Interviewer: The target is a RidA family protein from Catenulispora, or possibly one domain of it: MNDDNLTLLNPPGLHPTSGYAHVTIAPAGRTAHLAGLCPLDADEKVVSPDLFAQIDQLVANGLTILRAAGARPEDVVRSVIYVVSDQSTTLAAAWEHLMASALAPALRTASTLLGVAALGYGGQLVEVDLTAALAE

The starting antibody Fv, numbered sequentially along its heavy chain (HC) and light chain (LC), is: VH: EVQLVESGGGLVQPGGSLRLSCAASGFTDDIYVMHWVRQAPGKGLEWVASILPNQDYTSYADSVKGRFTISADTSKNTAYLQMNSLRAEDTAVYYCARQTLIYQGGKFSKAMAYWGQGTLVTVSS VL: DIQMTQSPSSLSASVGDRVTITCRASQSIKYYLAWYQQKPGKAPKLLIYSADKLLSGVPSRFSGSRSGTDFTLTISSLQPEDFATYYCQQGLRSINTFGQGTKVEIK

Co-folded model of the target and the binder:
Amino acid sequence: MNDDNLTLLNPPGLHPTSGYAHVTIAPAGRTAHLAGLCPLDADEKVVSPDLFAQIDQLVANGLTILRAAGARPEDVVRSVIYVVSDQSTTLAAAWEHLMASALAPALRTASTLLGVAALGYGGQLVEVDLTAALAE
Amino acid sequence: EVQLVESGGGLVQPGGSLRLSCAASGFTDDIYVMHWVRQAPGKGLEWVASILPNQDYTSYADSVKGRFTISADTSKNTAYLQMNSLRAEDTAVYYCARQTLIYQGGKFSKAMAYWGQGTLVTVSS
Amino acid sequence: DIQMTQSPSSLSASVGDRVTITCRASQSIKYYLAWYQQKPGKAPKLLIYSADKLLSGVPSRFSGSRSGTDFTLTISSLQPEDFATYYCQQGLRSINTFGQGTKVEIK
Repeated sequence: MNDDNLTLLNPPGLHPTSGYAHVTIAPAGRTAHLAGLCPLDADEKVVSPDLFAQIDQLVANGLTILRAAGARPEDVVRSVIYVVSDQSTTLAAAWEHLMASALAPALRTASTLLGVAALGYGGQLVEVDLTAALAE
Repeated sequence: EVQLVESGGGLVQPGGSLRLSCAASGFTDDIYVMHWVRQAPGKGLEWVASILPNQDYTSYADSVKGRFTISADTSKNTAYLQMNSLRAEDTAVYYCARQTLIYQGGKFSKAMAYWGQGTLVTVSS
Repeated sequence: DIQMTQSPSSLSASVGDRVTITCRASQSIKYYLAWYQQKPGKAPKLLIYSADKLLSGVPSRFSGSRSGTDFTLTISSLQPEDFATYYCQQGLRSINTFGQGTKVEIK
């Protein structure tokens, strides 16, 4: 609980955002850098060919990793979302599904949404990179 | 203007092989799942196999594992089902179906929204 | 594996009747359930996706609902063109499963 310690800036004269912030300023302190969140089960297998089912597993994995780091989704200061697609409608669908998930508070800060040609695991359609600010 | 057309069905003896094709036209999406679903005469729908093209991801029903292989050639917009070691119980109409993105009511979803008309495979002595 | 138990296997009804078809999943599939209609000699046709979303162009007398692992397709006032076989299908993970189907026949 520190939606209180992050400063979110949306300067006037810039485009309205879709739930993210133009700038996130974190206080001085320790930072948790998560390895890319992947839609893998415990056997290192991509769980489904379906993008939304992959996001669901990725979200569960992310919550587990954040908790192990001593962080909550609202402690995330920056996110990067990678989607295997060259179509903005598919990227928007991934964003919308993430914004409807338990990781949604992590997306209220600075965020980048990218289409990519491929990701590291066979069948992998999505990956999310999170950085969190830890409480002192 | 989107269309899926199956071909390659026919009569084959037990132990034989067939290759089915599913030609897609008019689709513009780059992420989709192709499925094969079969229906034996007078019976229900049975999912057979799925492929996420170009992503090294396939899955199979237990009833066909080791005998059937799903593949795709995205340059030809075509998915395939190679059926080996055919048995009488493989007799069915084989449909291809495309799982694609649906945008409706301000929300995105995915479902098997498009189906071909099917191709009949008969395995009989 | 996830099993889909569809009931009833068949029913007889009259035009204008309210018809309810149920699918139960053997474990949570969230809302990744679809309903299809199939008429004799034709390919299946998607009606409902994501448990309760009506595909554009499908008549509003069709609706879907979810309670936990129980899913219901309802036809509020059966029409002559609705006599068909209906299937549910789950697709949460790599394996897809159809229910065995429900044949809706004229009484």

Designer: Every structure here, and every gain, loss or lack of change, is computed rather than measured.

Interviewer: HC V33L and HC L52N come together. Val33 rests on target Pro49, and Leu52 on target Pro49, Gly123 and Leu125. Are they beneficial, detrimental or neutral?

Designer: Strongly detrimental, as predicted, so the starting design stays. No reliable bound arrangement emerges. Leucine may crowd Pro49, or polar asparagine may suit this nonpolar patch poorly, but the effects can't be separated.

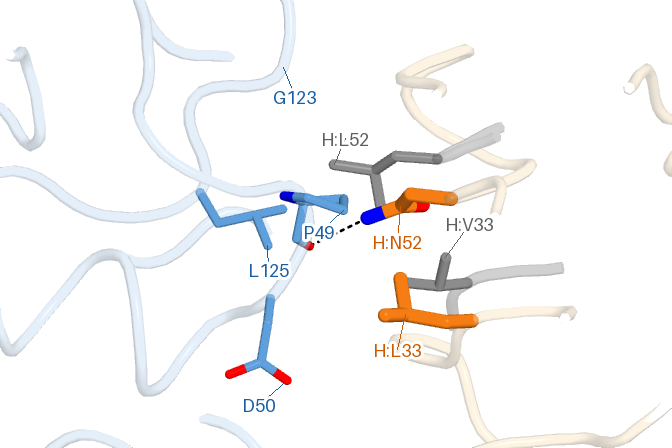
HC V33L and L52N near target Pro49, Gly123 and Leu125, with old side chains gray, new ones orange and target residues blue. Here and below, any dashes link polar atoms that lie close in one sampled model; the description keeps to bonds found in a majority of the models.

Interviewer: Take HC K110L with LC L92P and N96S. Lys110 lies against target Asp50 and Phe52, Leu92 grazes target Ser48 and Ala53, and Asn96 has no lasting contact. Is binding expected to hold, rise or fall?

Designer: It likely rises, making this the best design so far. Leu110 keeps both contacts and adds target Leu51, Pro92 makes a backbone hydrogen bond to Ser48, and Ser96 stays out of contact. A few contacts elsewhere fade, including those with target Val46 and Val47. Leucine plausibly suits the greasy Leu51 and Phe52 better than lysine, though no single mutation can claim the gain.

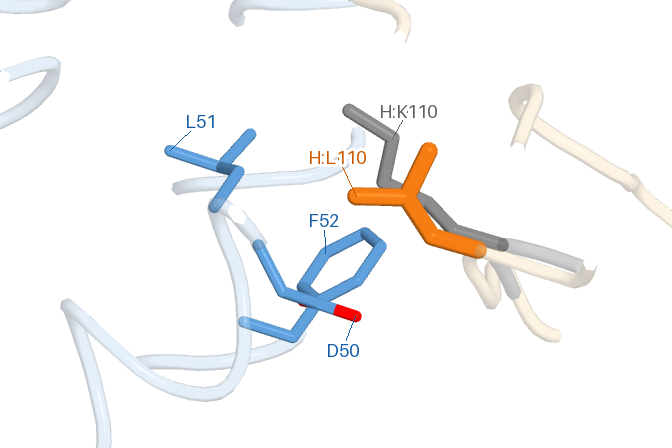
HC K110L beside target Asp50, Leu51 and Phe52.

Interviewer: On that design, HC Phe108 sits against target Ala93 and Glu96. Does F108Y tighten or loosen binding?

Designer: Seemingly neither, in the model, and Phe108 stays. Tyrosine touches the same two helical residues, so its hydroxyl appears to add little.

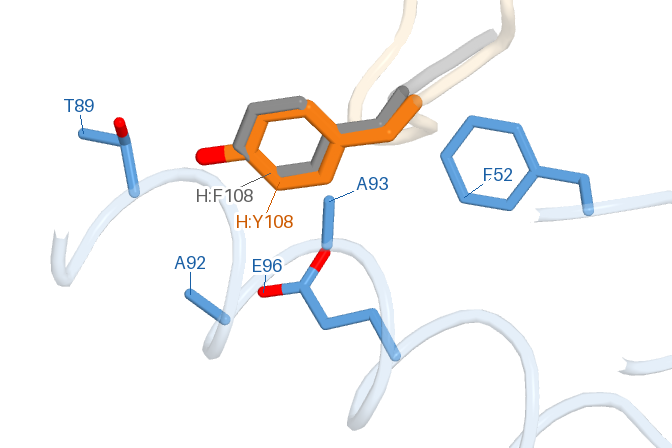
HC F108Y with target Phe52, Ala93 and Glu96.

Interviewer: HC Tyr57 covers target Ser48, Pro49 and Gly123. Does Y57K disrupt the association?

Designer: Yes, severely, by the prediction, so it is dropped. Lysine reaches Ser48 and Gly123 but loses Pro49, and contacts elsewhere reshuffle. Aromatic rings stack well on proline, which a flexible, charged chain probably can't imitate.

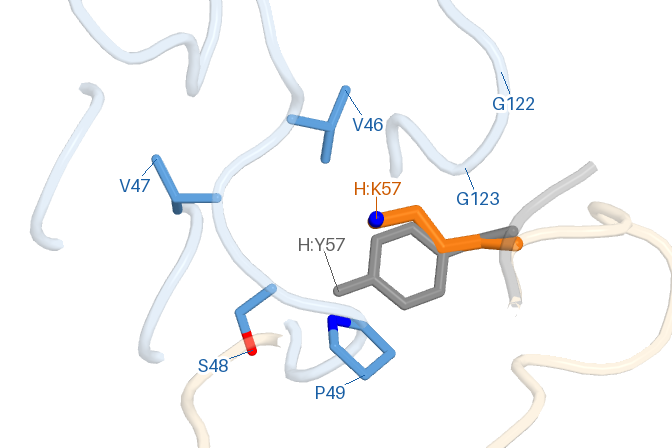
HC Y57K near target Ser48, Pro49 and Gly123.

Interviewer: LC Pro92 hydrogen bonds through its backbone to target Ser48. Does P92G make a weaker binder?

Designer: No, a stronger one is predicted, and it becomes the best design so far. Glycine keeps the same bond, so the contacts don't explain the gain. Perhaps a freer backbone lets the loop settle more comfortably.

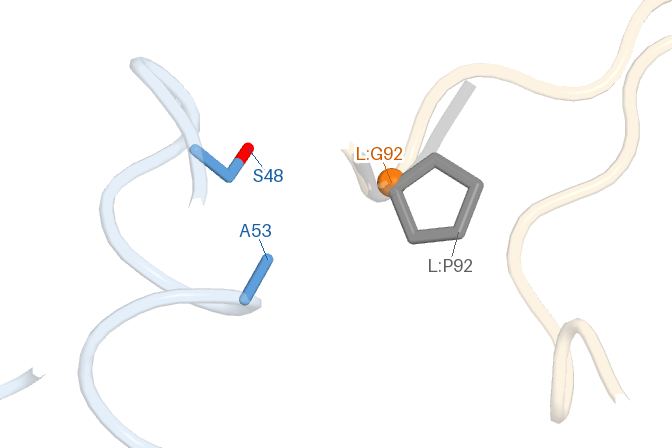
LC P92G beside target Ser48 and Ala53.

Interviewer: Consider HC D29E, HC L101W and LC R93L. Asp29 skims target Gln87, Leu101 rests on target Phe52 and Ala93, and Arg93 brushes target Val47, Ser48 and Pro49. Does the binder become less sticky?

Designer: Yes, far less, by the computation, and none is kept. Glu29 and Leu93 remain marginal, while Trp101 adds target Leu51 and Thr90. More contact need not mean a better fit. Tryptophan may be too bulky against these helices, but either companion could be responsible.

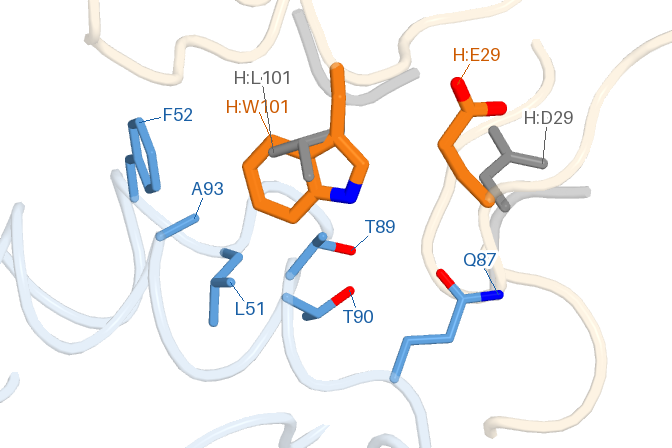
HC L101W and D29E with target Leu51, Phe52, Gln87, Thr90 and Ala93.

Interviewer: Now HC I31Y, G106R and S109D. Ile31 contacts target Thr90 and Leu125, while Gly106 only grazes target Glu96, and Ser109 target Phe52. Beneficial, detrimental or neutral?

Designer: Neutral, as modelled, so they aren't carried forward. Tyr31 keeps Leu125, trades Thr90 for Leu51, and hydrogen bonds to the target backbone at Pro49 and Leu51. Arg106 and Asp109 hardly engage, and HC Phe108 loses a contact with Phe52. Gains and losses may cancel.

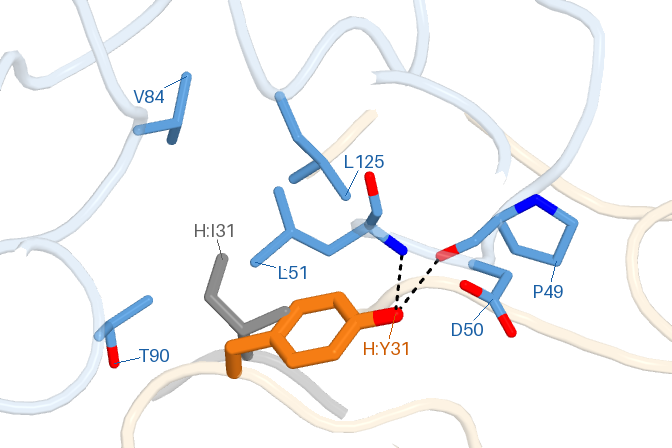
HC I31Y among target Pro49, Leu51, Thr90 and Leu125.

Interviewer: HC F108G comes with HC L110F. Phe108 here touches target Phe52, Ala93 and Glu96, and Leu110 touches target Asp50, Leu51 and Phe52. Should binding hold, rise or fall?

Designer: It is expected to rise, and both join the best design so far. Phe110 keeps all three partners, while Gly108 makes only glancing contact. HC Tyr103 now reaches Ala93, and HC Ile31 gains target Val84 as it and HC Asp30 let go of Thr90. A ring at 110 may suit Leu51 and Phe52, with glycine giving the loop room, but neither mutation appears alone.

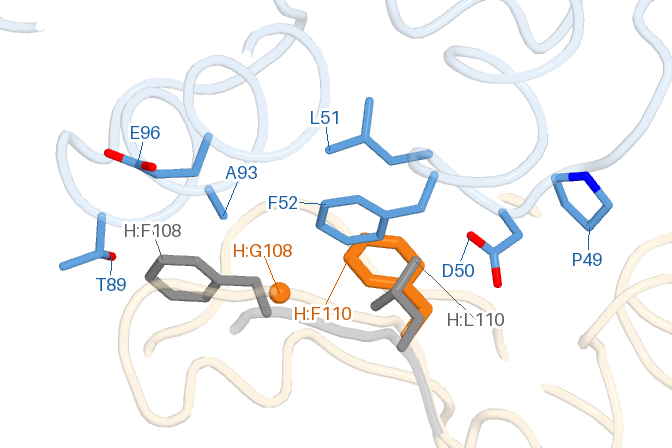
HC F108G and L110F with target Asp50, Leu51, Phe52, Ala93 and Glu96.

Interviewer: HC Asp30 lies along target Ser85, Asp86 and Gln87. It hydrogen bonds to Ser85 and the backbone of Asp86, whose negative charge is close by. Does D30W tighten or loosen binding?

Designer: It loosens it, by the look of the prediction, so Asp30 stays. Tryptophan touches Ser85, Asp86 and target Ala117, but loses Gln87 and both hydrogen bonds. Those bonds seem to be worth more than relief from charge repulsion.

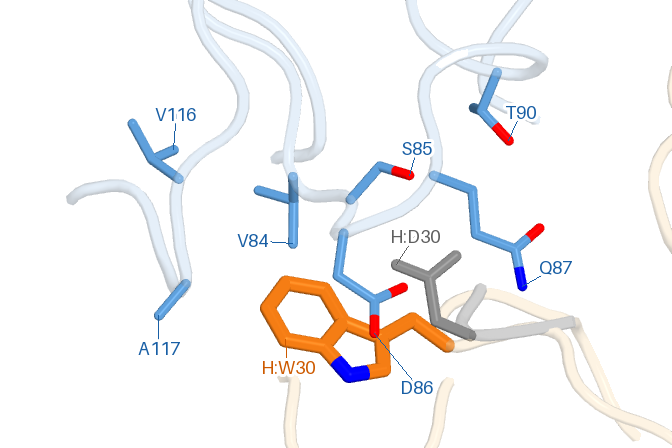
HC D30W near target Ser85, Asp86, Gln87 and Ala117.

Interviewer: HC Tyr32 has no persistent contact with the target. Does Y32N disrupt the association?

Designer: Yes, the model has it weakened, and Tyr32 is retained. Asparagine makes no lasting contact either, but others shift: HC Ile31 moves from target Val84 to Thr90, and HC Phe110 loses target Leu51. The tyrosine may support the binding loops from behind.

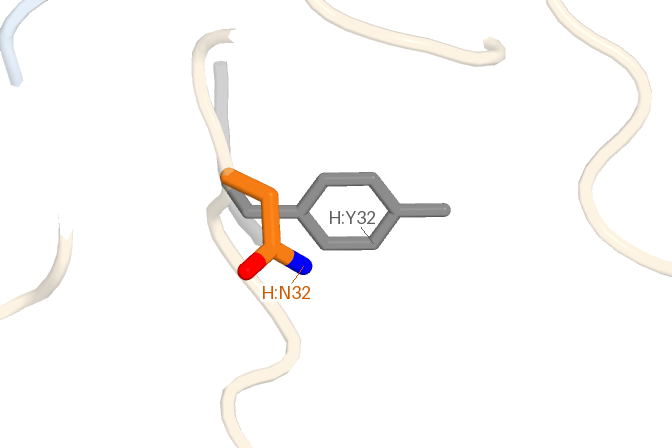
HC Y32N, with no target residue close enough to be drawn.

Interviewer: HC Asp29 only skims target Gln87. Does D29N make a weaker binder?

Designer: No, predicted binding is about the same, and Asp29 stays. Asparagine is similar in size and skims Gln87 too, so the charge seems dispensable.

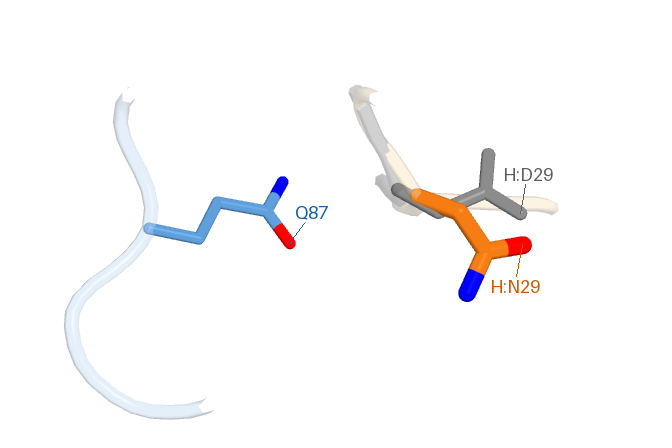
HC D29N beside target Gln87.

Interviewer: Take HC D30W with HC V33I and LC Y31F. Asp30 has its hydrogen bonds to target Ser85 and Asp86, Val33 rests on target Pro49, and Tyr31 touches and hydrogen bonds to target Asp56. Does the binder become less sticky?

Designer: Yes, much less in the prediction, and all are discarded. Trp30 again forfeits its bonds, Ile33 still touches Pro49, and Phe31, lacking a hydroxyl, leaves Asp56. A new salt bridge from LC Lys30 to Asp56 doesn't make up for it. The loss exceeds that of D30W alone, so V33I, Y31F or both probably add harm.

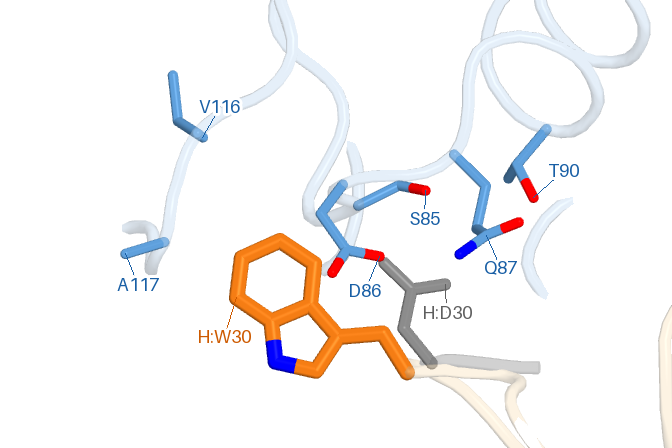
HC D30W with target Ser85, Asp86, Gln87 and Ala117.

Interviewer: HC Tyr57 still covers target Ser48, Pro49 and Gly123. Is Y57I beneficial, detrimental or neutral?

Designer: Detrimental, as computed, so tyrosine stays. Isoleucine touches target Gly122 and Gly123 but abandons Ser48 and Pro49, and nearby HC Gln55 rearranges its hydrogen bonds. Lysine also lost Pro49, which suggests that the ring's broad face matters more than greasiness alone.

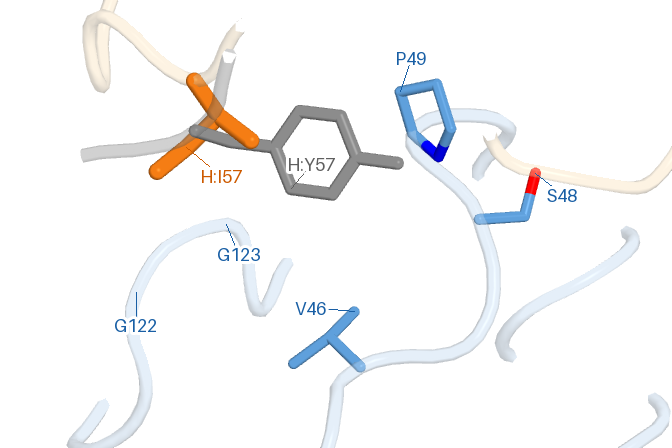
HC Y57I near target Ser48, Pro49, Gly122 and Gly123.

Interviewer: HC Asp29 has just its light touch on target Gln87. With D29F, should binding hold, rise or fall?

Designer: It is predicted to fall sharply, with no dependable bound structure, so Asp29 remains. That faint contact can't explain it. Since asparagine is tolerated, a large nonpolar ring may distort the loop carrying HC Asp30 and Ile31.

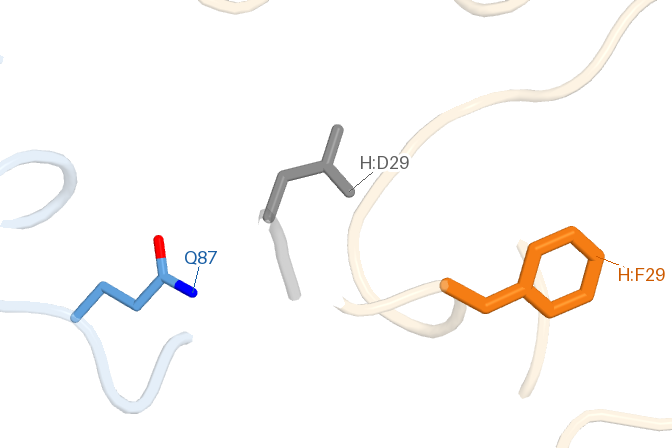
HC D29F near target Gln87, with the variant laid onto the earlier design's pose.

Interviewer: Which design is best overall?

Designer: The one carrying HC F108G and K110F with LC L92G and N96S, relative to the start. Its predicted binding is far better, and its interface is modelled with confidence: VH: EVQLVESGGGLVQPGGSLRLSCAASGFTDDIYVMHWVRQAPGKGLEWVASILPNQDYTSYADSVKGRFTISADTSKNTAYLQMNSLRAEDTAVYYCARQTLIYQGGKGSFAMAYWGQGTLVTVSS VL: DIQMTQSPSSLSASVGDRVTITCRASQSIKYYLAWYQQKPGKAPKLLIYSADKLLSGVPSRFSGSRSGTDFTLTISSLQPEDFATYYCQQGGRSISTFGQGTKVEIK

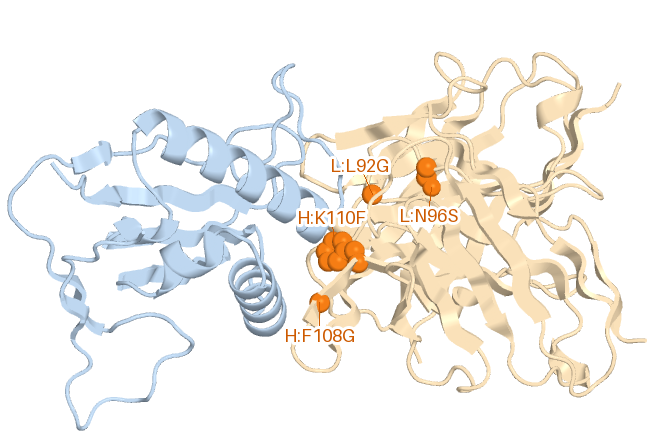
The whole final complex, with the target pale blue, the binder pale orange and side chains that differ from the start as orange spheres.

Interviewer: What does this target want from a binder?

Designer: The predictions favor nonpolar cover for its hydrophobic patches. HC Val33, Leu52 and the ring of Tyr57 surround target Pro49. HC Phe110, alongside Gly108, meets target Leu51 and Phe52, HC Leu101 and Tyr103 rest on target Ala93, and HC Ile31 lies on target Val84 and Leu125.

Around those, they favor hydrogen bonding partners: HC Asp30 for target Ser85 and Asp86, HC Gln99 for target Asp50, and LC Tyr31 and Tyr32 for target Asp56. Backbone bonds link HC Thr28, HC Gln55 and LC Gly92 to target Gln87, Gly123 and Ser48, respectively, with glycine preferred over proline at LC 92.

They disfavor trading HC Tyr57 for lysine or isoleucine, and placing bulky rings at HC 29 or 30. Even positions with little contact need care, with the models favoring a small polar residue at HC 29 and tyrosine over asparagine at HC 32.